Swaps in a minibinder for a Halobaculum pyridoxamine 5'-phosphate oxidase family protein

The target was a pyridoxamine 5'-phosphate oxidase family protein from an unclassified Halobaculum.

Target sequence: MTHRTGDVDALVDNEMSETALEAALREHGTGVLSLANDGEAYAIPVSFGYDGERCYFVFIGYHEPSTKSTFAESTERATLTVYDVDGRDDWHSVNVRGRLTKLGEDDWTAAREAIGDNGWYPGLFRGADPRGRVDLWALEVEELTGYESA

Starting binder: RKKKITKEELKKVEKRLQEFLKAQKEALRKAEESGDDKEIKSAKQRLELFKVIAKKALKQYKEMFKQQ

In silico complex, binder last:
């Protein structure tokens, strides 16, 4: 420690601006939602809508008991990860962290509008029962961070 | 990396979406027959949700098919 031959503050990948983070969430409609139950993690691919304050998810066509429903019910704070990698110098990664809550039906209008605006899910309804349960969940955006290639 | 979407796959998606819409319409009919205002409101909200999802999904799949 008696000598430093130079600054160690090398350029690293860029932290995304608030504007870039917002754009990524509005452009993407899918990500990975990470849930927790008694110290066990469970991650699922999801479609989501985003309205600037919350991300909304549809759990569709399932029957109880369901692992994702059980884990979501046990999760107070969750992470939604959204990312795209086209190469070493063309990528971004966003984490959305906050409180996860099941929506009462009085809140469905806001969720439906957000889902219609930017939600997309290419595997939509795969494996789902048309007569199964439908529930809506919201992730309050309490912390929004991300990095992108230089 | 682009995945081709065949005409047959597009037809399967359309059929799948109609199966869900039909199920929600039937649930609404059953709720209306019951006369339970809470069940009617719930079934209407689910039907509207599926209409939004189906419109979005079909538009996206049709765009994928046209870009081949």

However plausible they look, all structures and binding effects here were computed, not measured.

The S42K/E48Q/I53M/Q60M mutant was predicted to bind less avidly than its parent, the starting binder. Binder M53 added a contact with target L124, but positions 42 and 60 gave up hydrogen bonds to target E105 and W120. The extra nonpolar contact may not have repaid those losses.

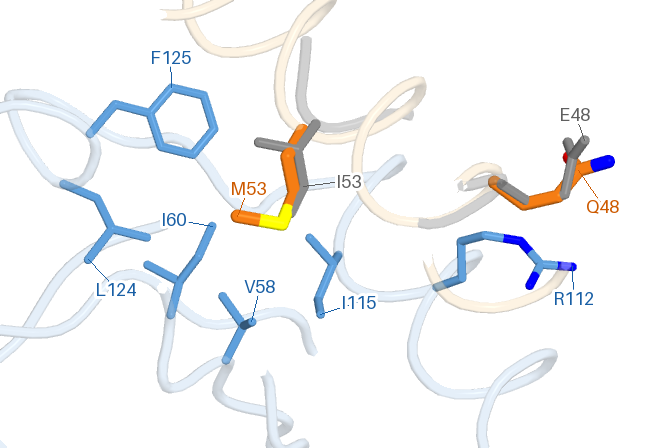
I53M and E48Q near target V58, R112, L124 and F125, with old side chains gray, new ones orange and target residues blue. Throughout, dashed lines are the polar contacts of just the one model drawn; some don't hold up in repeat predictions, and the text doesn't count them.

With L49M/I53E/K56Y/A57R, the binder's modelled hold loosened sharply. The mutant could not be placed reliably on the target, so its contacts were unknown. The parent's I53 had rested against target V58 and F125, and a carboxylate in that greasy spot was one plausible cause.

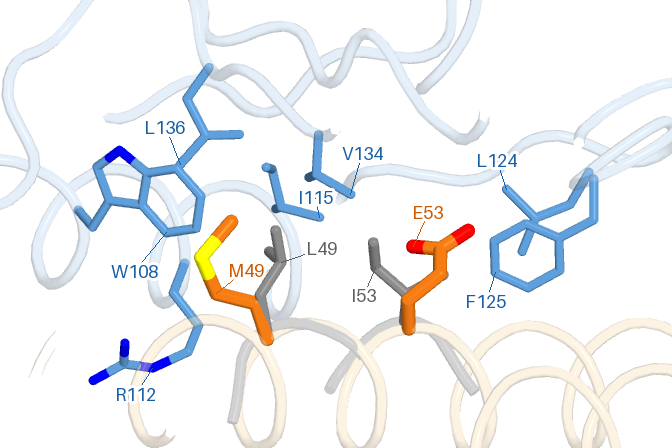
L49M and I53E overlaid on the parent's pose, near target W108, R112, F125 and L136.

A23V/Q45N/R46K/A54V gave better predicted binding and became the parent. On the binder's first helix, V23 reached target R131 as well as P130. On the second, V54 met target F125, and N45 hydrogen-bonded to the side chain of target E105, where glutamine had used the backbone. Binder K46 kept target W108 but lost V134. Slightly larger nonpolar groups may have filled the interface better, though no swap was tested alone.

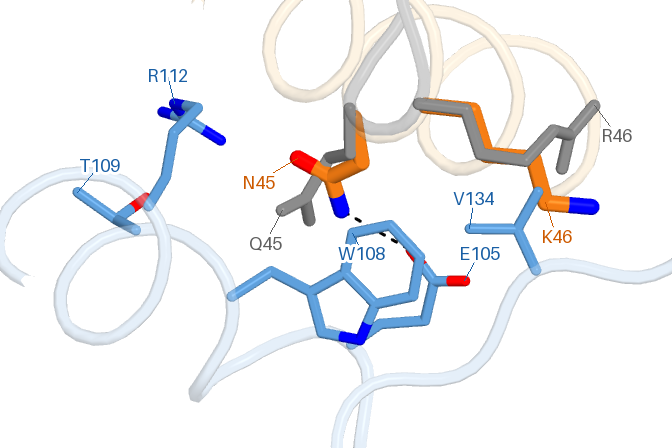
Q45N and R46K beside target E105, W108 and V134.

The V23I/S42E/E48D/Q60N mutant was expected to bind less avidly than the parent. Binder E42 replaced a hydrogen bond to target E105 with a neighbouring negative charge, which probably repelled it. The shorter N60 lost the binder's bond to the backbone of target W120, while I23 and D48 kept their partners.

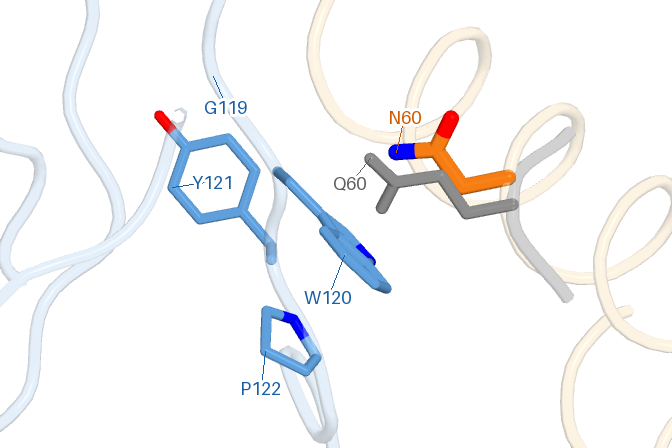
Q60N beside target W120, Y121 and P122.

With R16K/F20E/E26F/F50W present, the predicted grip slackened greatly. The binder's R16 had hydrogen-bonded to the backbone of target F125 and A128, and its F20 had lain along that loop as far as P130. K16 only grazed the loop, E20 and F26 found no lasting partner, and W50 lost target V134. Releasing the loop seemed the likeliest cost.

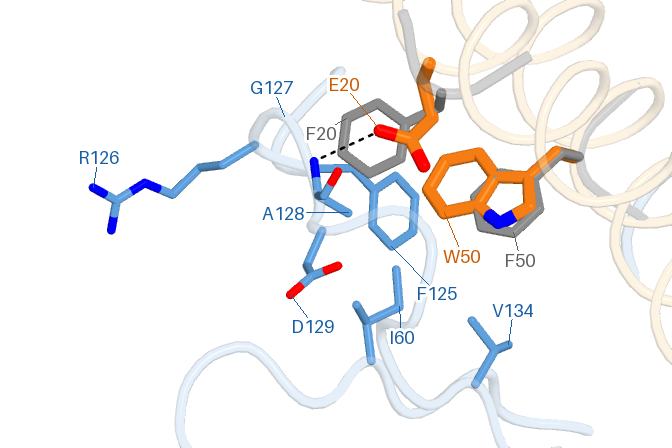
F20E and F50W near target I60, F125, A128 and V134.

As for E19D/K41F, computed binding ended up about as before, and the parent was retained. Binder D19 drew back from target P130, and F41 traded a salt bridge with target D106 for contact with E105 and D106. Either that bridge contributed little or the new contacts made up for it.

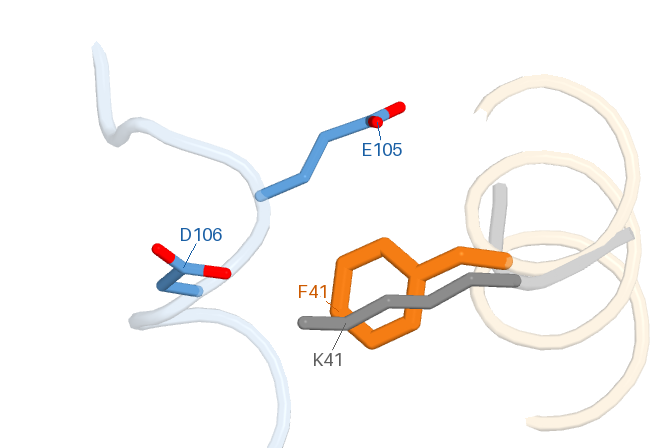
K41F beside target E105 and D106.

The Q24R/L49M mutant was predicted to bind more avidly and became the new parent. Binder R24 hydrogen-bonded to the backbone of target P130, which glutamine had only brushed. Binder M49 kept target W108 and R112, left L136, and gained V58, A111 and I115. Flexible, unbranched methionine probably suited this largely nonpolar pocket, although the credit could not be divided. L49M had also been in the mutant with no reliable placement, suggesting that its companions caused that result.

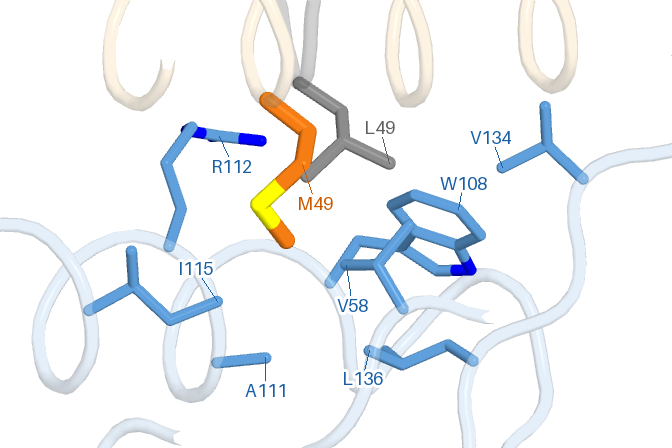
L49M among target V58, W108, A111, R112 and I115.

F20G/K46V/F50M/K56V loosened the modelled hold severely. The binder's F20 and F50 had both covered target I60 and F125, but G20 merely skimmed P130 and M50 retained only I60. Binder V56 could not make the lysine's hydrogen bonds to the backbone of target G116 and N118. Both nonpolar cover and polar anchoring were lost, and either could have mattered.

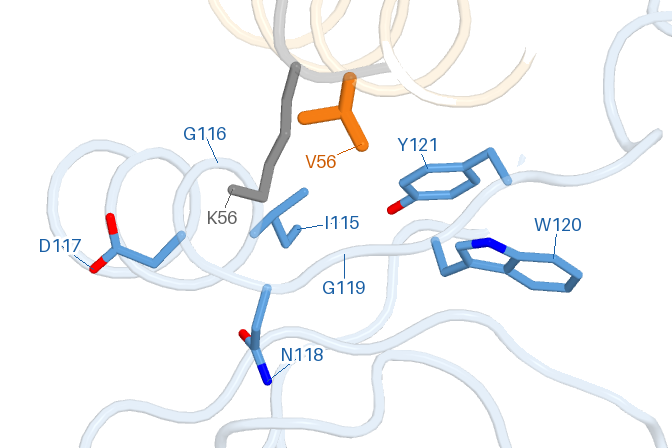
K56V beside target G116, N118 and Y121.

With V52D/M64Y, the binder ended up with far worse predicted binding. Its D52 formed a salt bridge with target R112, where valine had simply leaned, but Y64 lost the methionine's contact with target W120. Binder M49 also slipped off target V58. The bridge may not have covered the cost of stripping water from a charge beside the pocket.

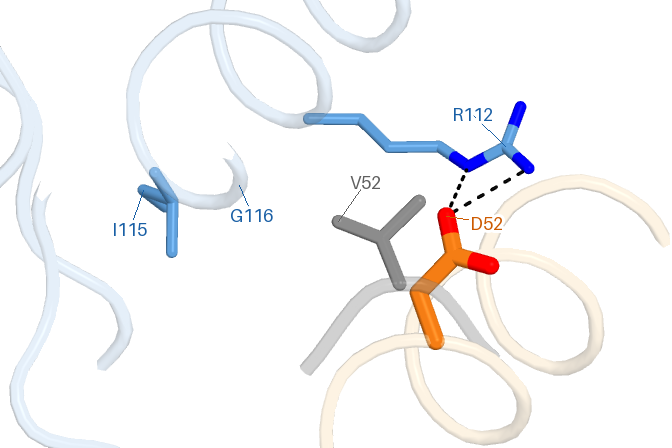
V52D near target R112, I115 and G116.

The F20Y/S42E/M49I/F50W mutant was expected to bind far less avidly than the parent. Binder E42 again faced the like charge of target E105. Branched I49 exchanged target A111 and I115 for V134 and L136, while Y20 lost target I60 and W50 traded V134 for P130. A new bond from Y20 to the target F125 backbone apparently did not offset the repulsion and altered fit.

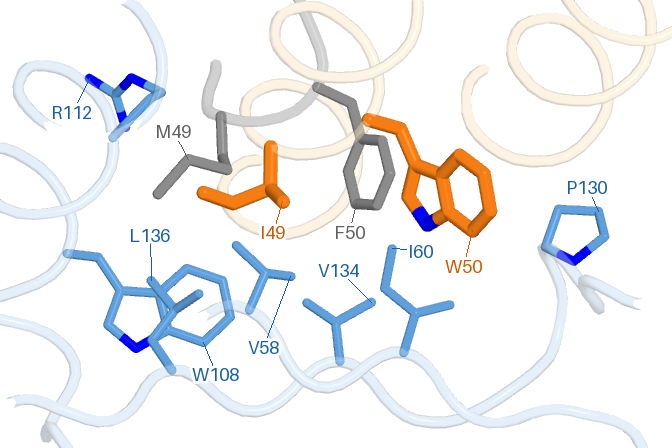
M49I and F50W among target V58, I60, W108, P130 and V134.

Once S42V/N45W/K46I/M49Q was introduced, the computed hold weakened sharply. Binder positions 42 and 45 lost their hydrogen bonds to target E105, and I46 fell out of contact. Binder Q49 bonded to target R112 but abandoned V58, A111 and I115. Nonpolar groups had replaced polar ones near the glutamate while an amide had replaced methionine in the pocket, probably a poor match at both sites.

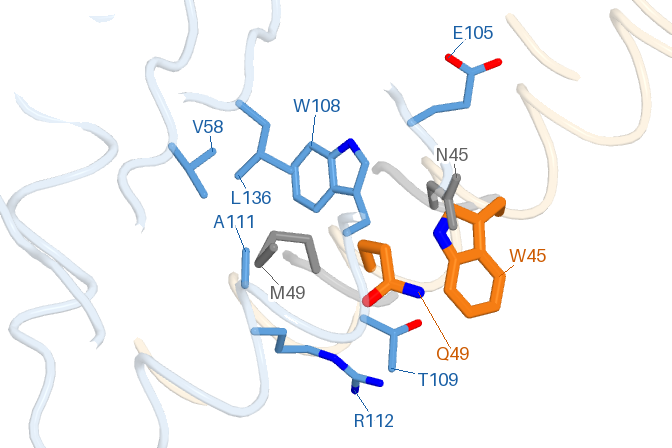
M49Q and N45W near target V58, E105, W108 and R112.

V23L/R24Y left the binder with worse predicted binding. Binder L23 touched target P130 and R131 just as valine had. Y24 reached target V134 but gave up the arginine's hydrogen bond to the P130 backbone, the more visible loss of the pair.

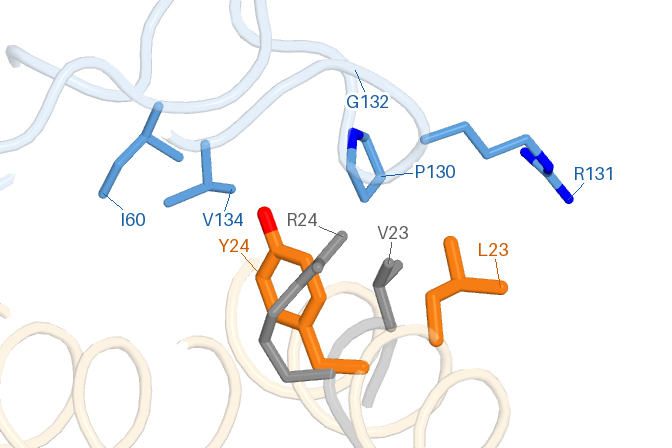
R24Y and V23L near target P130, R131 and V134.

The R16H/F20Y/M49T/I53F mutant was predicted to bind less avidly than the parent. Binder F53 spread onto target V58, I60, R112 and L124, and Y20 bonded to the target A128 backbone. However, H16 lost the arginine's backbone bonds, and small, polar T49 bonded to target R112 but no longer reached V58, A111 or I115. Broader contact in one place evidently did not guarantee a net gain.

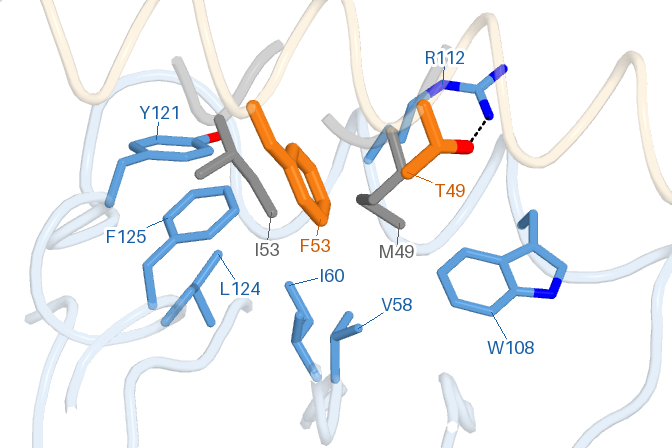
I53F and M49T among target V58, I60, W108, R112 and F125.

With R1K/E48Q/K56Y/Q60M, the modelled grip became much looser. The binder's N-terminal residue lost its salt bridge to target D84. Its Y56 kept the backbone bond to target G116 but not to N118, and M60 lost the one to Y121. Both still touched target W120, suggesting that this loop needed hydrogen-bond partners as well as cover.

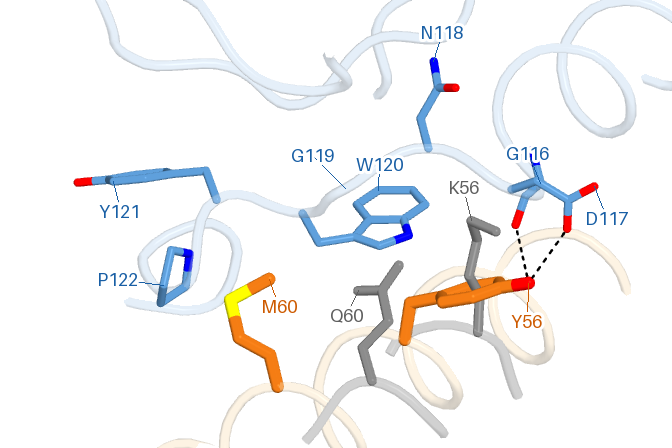
K56Y and Q60M along target G116, N118, W120 and Y121.

As for R24W/S42T/N45Y/F50Y, expected binding came out far worse. Binder W24 preserved the bond to the target P130 backbone, but T42 and Y45 no longer bonded to target E105. Binder Y50 lost the phenylalanine's contacts with target I60, F125 and V134, perhaps because that nonpolar patch offered its hydroxyl no partner.

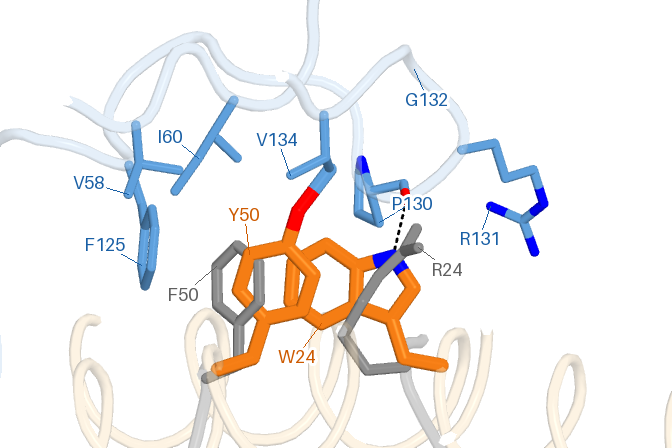
R24W and F50Y near target I60, F125, P130 and V134.

The E19A/N45V/K46Q/E48Q mutant was predicted to bind less avidly than the parent. Binder Q46 gained hydrogen bonds to target E105 and the V134 backbone, but V45 lost the asparagine's bonds to E105. Binder A19 left target P130, and Q48 scarcely reached target R112. With gains and losses so mixed, the contacts singled out no cause.

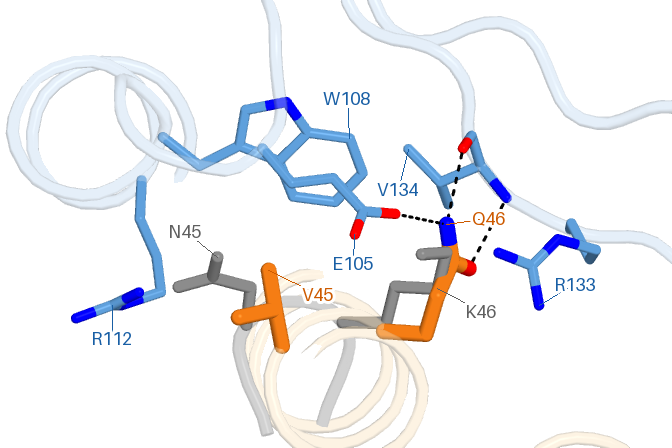
K46Q and N45V beside target E105, W108, R133 and V134.

The best design overall was the Q24R/L49M mutant, which carried A23V/Q24R/Q45N/R46K/L49M/A54V relative to the start. It was predicted to bind better than the starting binder, with a confidently modelled interface.

Final binder: RKKKITKEELKKVEKRLQEFLKVRKEALRKAEESGDDKEIKSAKNKLEMFKVIVKKALKQYKEMFKQQ

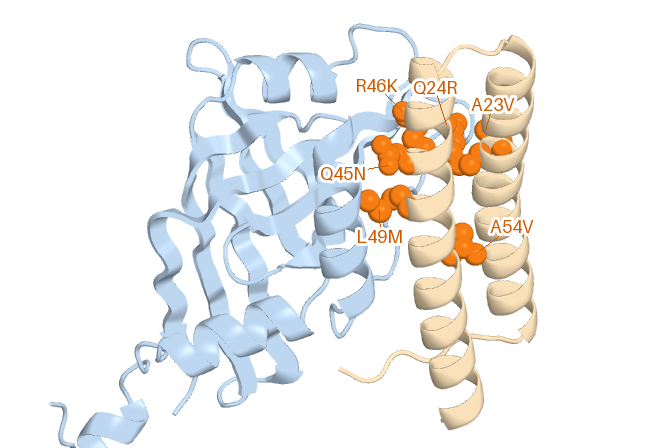
The whole final complex, with the target pale blue, the binder pale orange and side chains that differ from the start as orange spheres.

The predictions favored a nonpolar core on the binder: phenylalanines at 20 and 50 over target I60 and F125, methionine at 49 in the pocket between target V58, W108 and I115, and valine and isoleucine at 52 and 53. Around it they favored hydrogen-bonding side chains. Binder R16 and R24 held the target backbone from F125 to P130, K56 and Q60 held it from G116 to Y121, and S42 and N45 paired with target E105. Binder positions 19 and 41 appeared more tolerant.

Because swaps always came in groups, the warnings remained inferences. The predictions argued against acidic residues at binder positions 20, 42, 52 and 53, polar or branched replacements for M49, changes to F50, and trading away the surrounding hydrogen bonds for extra nonpolar contact.